# Fitting a minibinder to an N-acetyltransferase

How could one small protein satisfy aromatic rings, charged side chains and exposed backbone all at once? That was the problem posed by a site on an N-acetyltransferase from an Actinomycetes bacterium. Rings invite burial, while polar groups give up water reluctantly.

The target: MTQAEQVQHVPERSRFELACTGGPAVLTYVRTGDRVVLDHTLVPAACEGQGLGSALARAALTWASQEGLVVVPQCWFVRGWIERHHGEIALTTA

The starting 74-residue minibinder: SAGAAAGEDEEELEFNVRLHMRVLREAYPERGKRFEASPAMRRLVRRKLRARPRGALDSDSAMERVMEEVIAEA

A model of the two together, with the target as the first chain:
């Protein structure tokens, strides 16, 4: 099972989660209609260096792409992720 | 990390240096002009990033800790 397959989308809390010692690693968002602002990627220090932030970003961006959302990557980690992985996911960004 | 990734490690390091310098300028505006105009600050950011384990820069929180260390030493 890959880390991306373990990512849980929790729409009622507007975030994506991965299990981690000390609390979940999360990517949070604010959705308004067809527009989604990705505002924070937070990984507990105990779980850093395990690719959790990248898995969260991939899951969130894949979801946004499949839903046809316009992505506003306010989160600096996600902005860097998109640039580094340019072309891997079909995105409309604002 | 594996030696086969040495060129990729440098490319990723340089990418992360540019990203962190941009964050310093945009999220810390009172310091951004100084950071962009200072090769010493860029070298400090690079040194802090190189000292971190591979893959440790995988969140806003990890990036924030780097920024705080740089600011404290500046």
């Amino acid at each position: 099972m890959t880390q991306a397959e373990q990512v849980q989308h929790v729409p009622e809390r507007s975030r994506f989660e991965l299990a981690c010692t000390g609390g979940p690693a999360v990517l949070t968002y604010v959705r308004t209609g067809d527009r989604v602002v990705l505002d924070h990627t937070l990984v507990p220090a105990a779980c850093e260096g395990q690719g959790l932030g990248s898995a969260l970003a991939r899951a969130a961006l894949t979801w946004a792409s499949q839903e046809g959302l316009v992505v506003v990557p306010q989160c600096w980690f996600v902005r860097g992720w998109i640039e580094r992985h340019h072309g891997e996911i079909a995105l409309t960004t604002a | 990390s594996a030696g086969a990734a040495a060129g990729e490690d440098e490319e990723e390091l340089e990418f992360n240096v540019r990203l962190h310098m941009r964050v310093l300028r945009e999220a810390y505006p009172e310091r951004g002009k100084r950071f962009e105009a200072s090769p010493a600050m860029r070298r400090l950011v690079r040194r802090k990033l190189r000292a971190r384990p591979r893959g440790a820069l995988d969140s806003d929180s990890a990036m924030e800790r780097v920024m705080e260390e740089v600011i404290a030493e500046a």

The binder's first helix lay along target W76, G80, E83 and R84, while a loop and the start of its third helix met target T41 to V43, G49 and F77. Every structure and outcome here was computed rather than measured. Each mutant was made from the working design, the best so far, and compared with it.

## 1. V23I

We began in the binder's first helix, where V23 rested against target W76. The V23I variant was a keeper, predicted to bind better. Isoleucine touched the same ring, and its extra carbon probably covered it more fully.

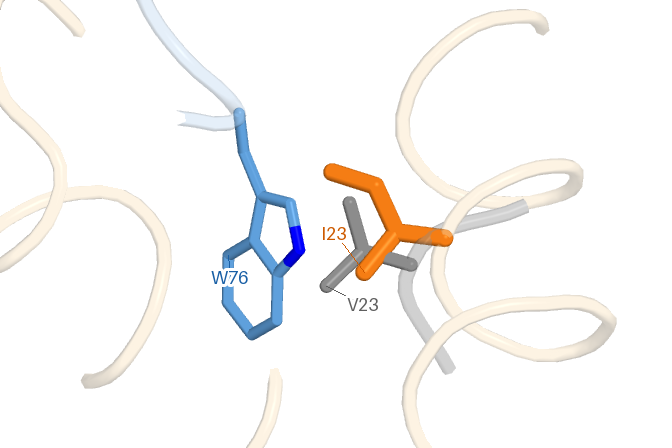
V23I beside target W76, with the old side chain gray, the new one orange and the target blue. In every panel, a dashed line is a polar contact in that particular model; a bond that most other predictions lack is treated as absent in the text.

## 2. F15W

Earlier in that helix, F15 lay over target G80, E83 and R84. The predicted binding outlook for F15W was negative. Tryptophan kept G80 and R84 but lost E83, perhaps because the larger ring sat differently.

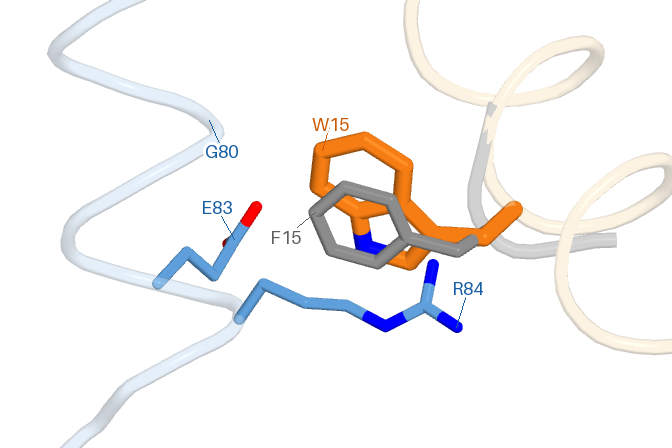
F15W with target G80, E83 and R84.

## 3. E12Y+R22Y+E64W

Binder E12 and R22 formed salt bridges with target R84 and E83, respectively; E64 had no regular partner. I'd call this mutant a heavy loser for predicted binding. No reliable complex emerged, plausibly because neutral tyrosines could not replace those charge pairs.

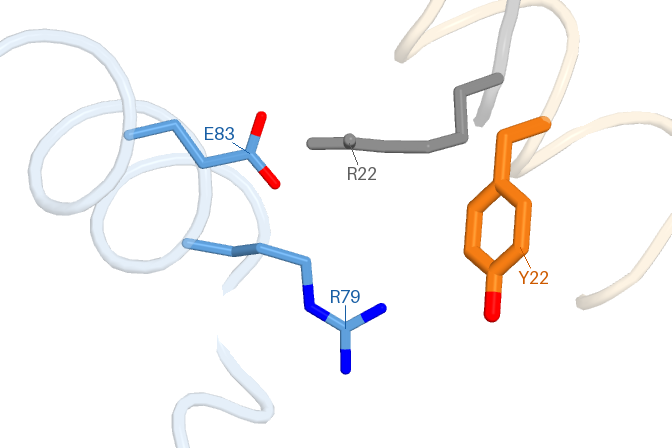
R22Y with target R79 and E83.

## 4. L19H+E30R+S61D

Binder L19 touched target G80, E30 made no lasting contact, and S61 grazed target T41, V43 and E48. Predicted binding moved upward, and all three mutations entered the working design.

H19 hydrogen-bonded to the backbone of target W76, which a leucine side chain cannot do, and nestled against W76, R79 and G80. Binder D61 made only light contacts, while D60 gained target H40. Histidine seemed a likely contributor, though this mutant did not isolate it.

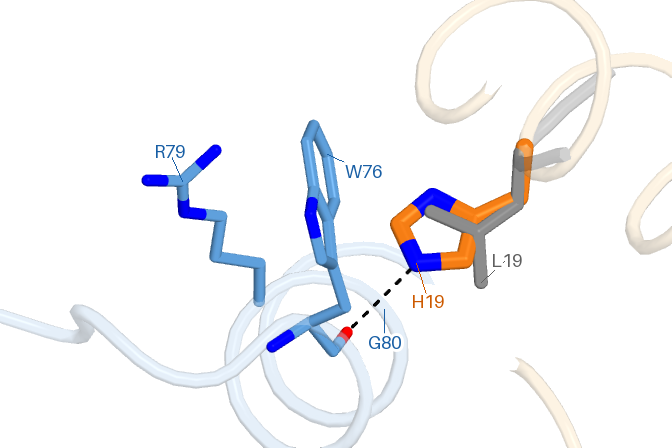
L19H with target W76, R79 and G80.

## 5. E8D+H19L+I23P+K33L

Binder H19 and I23 both engaged target W76, while E8 and K33 had no steady partners. The computed result was far weaker binding, without a dependable pose. Proline probably disrupted the first helix, and leucine could not supply histidine's hydrogen bond.

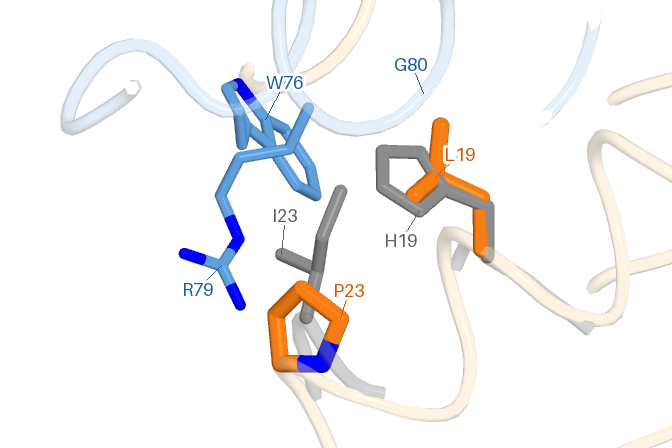
H19L and I23P with target W76, R79 and G80.

## 6. A56S

In the binder's loop, A56 brushed target G49. Put simply, A56S was predicted to make the binder stick more tightly, and it was kept. Serine only skimmed target E48 and G49, so the contacts offered little explanation.

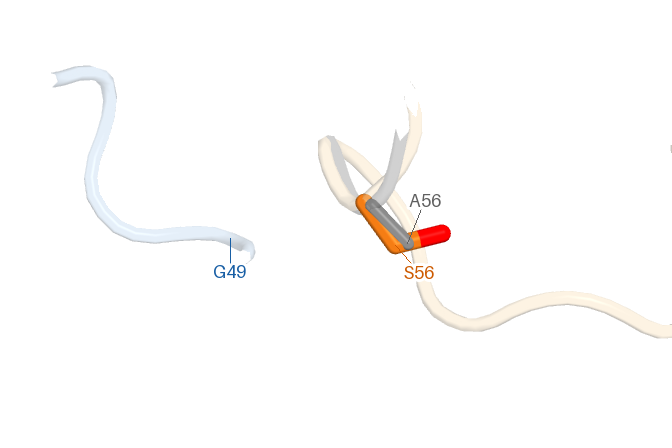
A56S near target G49.

## 7. R18N+H19L+D60Y+D61W

Binder D60 hydrogen-bonded to the backbone of target T41, W76 and F77, and H19 to that of W76. Binder D61 touched lightly, and R18 had no consistent contact. This variant was one to drop, expected to bind far worse. It found no trustworthy pose; I suspect tyrosine could not fit where the compact aspartate had met so much backbone.

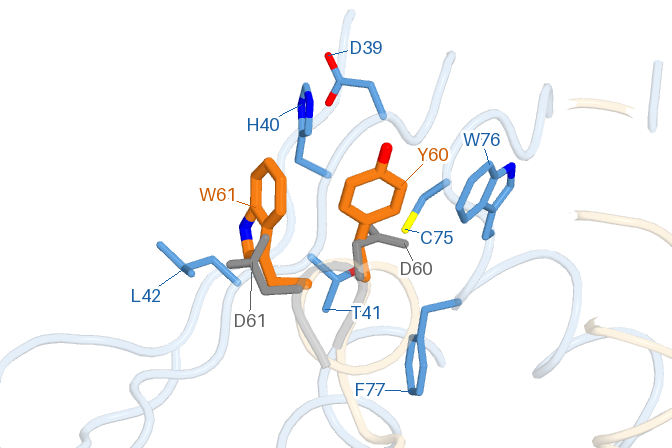
D60Y and D61W with target H40, T41, W76 and F77.

## 8. F15W+H19L+L57F

Binder F15 and H19 sat on the target helix around G80, and L57 grazed target F77. The computed outlook was strongly negative. L19 retained only target G80, W15 lost it, and F57 still touched lightly. Binder positions 19 and 58 lost their hydrogen bonds to target backbone, which may have contributed.

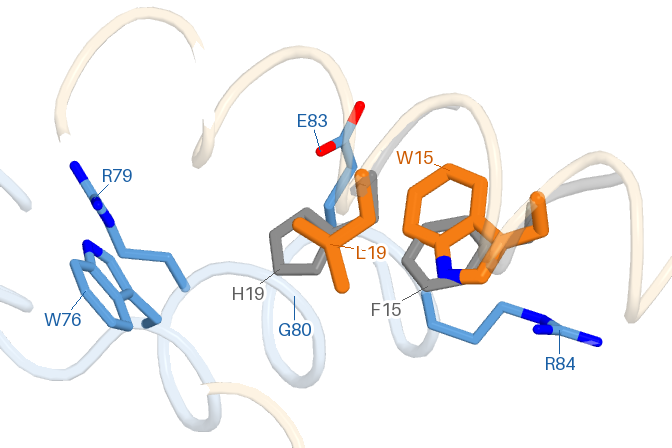
F15W and H19L with target W76, R79, G80, E83 and R84.

## 9. S59W

The binder's loop residue S59 was tucked against target L42 and V43. I'd call S59W a loser for predicted binding, by a wide margin. No convincing complex formed, suggesting too little room for tryptophan despite the hydrophobic neighbours.

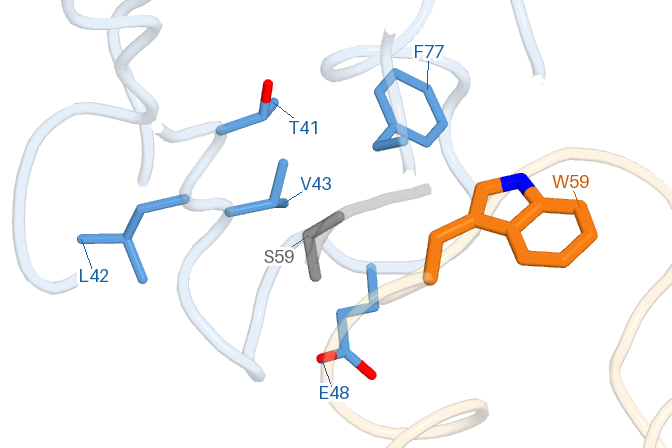
S59W laid onto the earlier pose, near target L42, V43 and F77.

## 10. F15W+H19L+R54N

Binder F15 covered target G80, E83 and R84, H19 bonded to target W76, and R54 lacked a steady partner. Predicted binding went sharply downward. W15 lost target E83, and N54 skimmed target G49. Although binder D61 gained target L42, D60 lost H40, and the hydrogen bonds from binder positions 19 and 58 vanished again, a plausible cost.

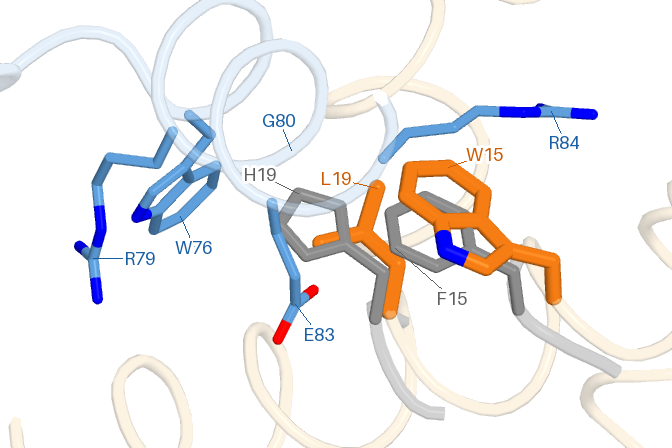
F15W and H19L beside target W76, G80, E83 and R84.

## 11. E12Q+R22W+D58P

Binder E12 and R22 paired with target R84 and E83, while D58 hydrogen-bonded to the backbone of target G49. Much weaker binding was computed, and the pose was uncertain. Removing both charge pairs could have explained it, as could constraining the loop with proline.

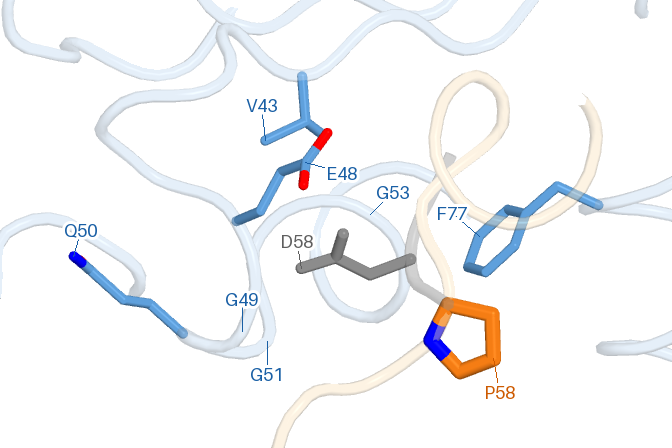
D58P laid onto the earlier pose, near target E48, G49, Q50 and G51.

## 12. F15E+S59Q+D60E+M63Q

All four binder residues were engaged: F15 at target G80, S59 at L42 and V43, D60 on backbone, and M63 against W76 and F77. In short, this mutant was predicted to stick far less tightly. It could not be placed reliably. Presumably it sacrificed hydrophobic packing while lengthening two closely fitted side chains.

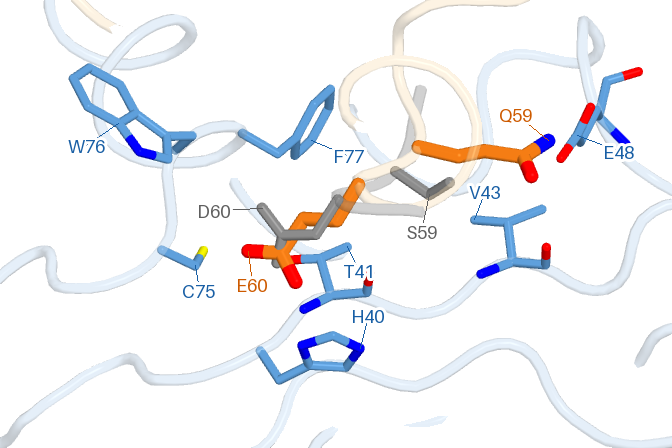
D60E and S59Q laid onto the earlier pose, near target T41, V43, W76 and F77.

## 13. E12R+E26N+L57R+S59D

Binder E12 and E26 formed salt bridges with target R84 and R79; L57 brushed target F77, and S59 met target L42 and V43. The variant was a discard, with much poorer predicted binding and no credible pose. Arginine facing arginine, a lost charge pair and aspartate beside hydrophobic groups were all possible culprits.

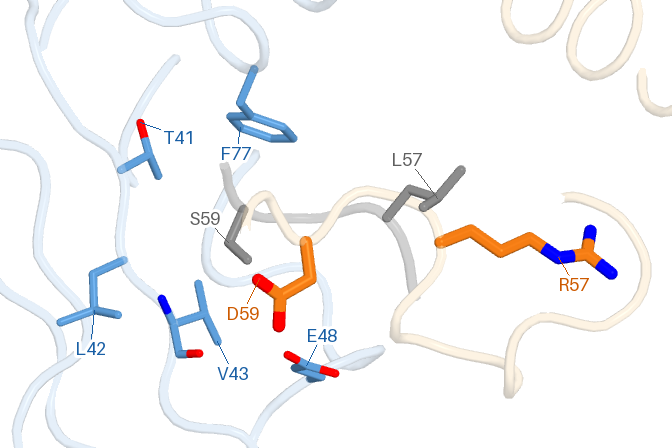
S59D and L57R laid onto the earlier pose, near target L42, V43, E48 and F77.

## 14. L57F

Here binder L57, which only grazed target F77, was changed alone. The modelled binding outlook for L57F was very negative. Phenylalanine made the same glancing contact, leaving the loss unexplained.

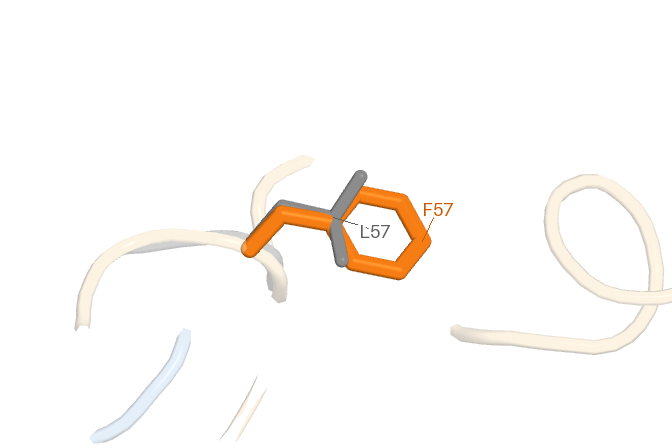
L57F, with no target residue close enough to draw.

## 15. F15W+R18K+H20M+L57F

Binder F15 lay on target G80, E83 and R84, L57 skimmed target F77, and neither R18 nor H20 had a lasting contact. I'd call this combination a winner for predicted binding, and it became the working design.

K18 formed a salt bridge with target E83, and W15 covered target G80 and R84. Binder M20 found no partner, F57 remained marginal, and H19 lost target R79. Remember that F15W and L57F had each hurt alone. R18K, H20M or some interplay among the four apparently outweighed that, but none could be credited individually.

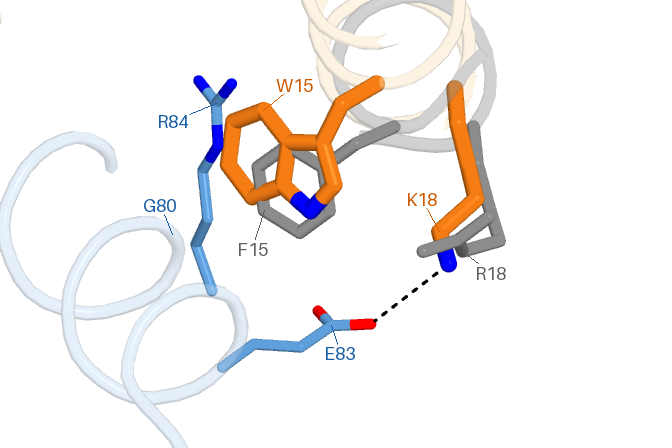
F15W and R18K with target G80, E83 and R84.

## 16. W15E+R22L+S59G+D61N

Binder W15 covered target G80 and R84, R22 held W76 and E83, S59 met L42 and V43, and D61 now hydrogen-bonded to H40. The direction of predicted binding was steeply downward. N61 gained target L42 and a bond to the V43 backbone, but E15 kept only R84, L22 disengaged and G59 hardly touched. Those losses probably outweighed the gains.

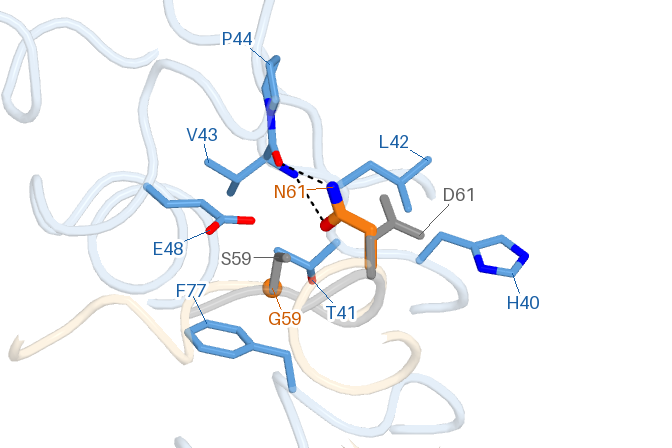
D61N and S59G with target H40, T41, L42 and V43.

## 17. R54N

Binder R54, in the loop, now brushed target G49. Far weaker binding was computed for R54N. Asparagine brushed the same residue, and binder D61 even gained target L42, so the contacts did not account for the fall.

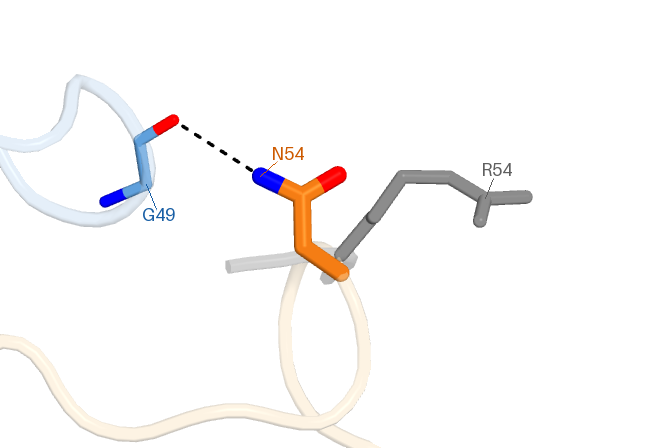
R54N near target G49.

## 18. S1G

At the binder's amino terminus, S1 had no steady contact. Put simply, S1G was predicted to stick about as before, and the working design stayed unchanged. Glycine found no partner either, which probably explained the indifference.

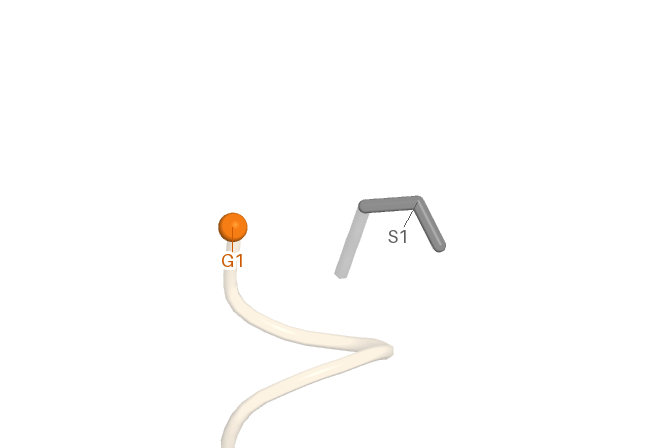
S1G, with the old binder laid onto the new pose and no target residue close enough to draw.

## What this target wanted

The best design came from mutant 15, carried F15W+R18K+L19H+H20M+V23I+E30R+A56S+L57F+S61D, and was predicted to bind far better than the start.

Its sequence: SAGAAAGEDEEELEWNVKHMMRILREAYPRRGKRFEASPAMRRLVRRKLRARPRGSFDSDDAMERVMEEVIAEA

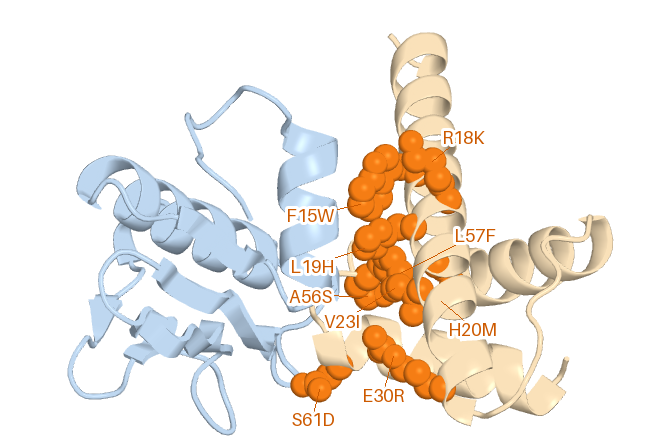
The final complex, with the target pale blue, the binder pale orange and side chains that differ from the start as orange spheres.

The predictions favored hydrophobic cover for the target's rings, with binder I23 on W76 and M63 on W76 and F77. They favored polar partners for target backbone: binder H19 at W76, D58 at G49, and D60 at T41, W76 and F77. Binder D61 added a bond to target H40. Position 15 carried an aromatic ring over target G80, although tryptophan succeeded only in combination.

Complementary charges surrounded these contacts: binder K18 and R22 for target E83, E26 for R79, E12 near R84, and R52 and R65 for E48. None of these was tested alone.

The predictions argued against bulk at binder position 59 and, less directly, against replacing D60, removing salt bridges or introducing proline at the interface. They also preferred serine to alanine at 56 and arginine to asparagine at 54, so even a lightly touching loop residue could matter.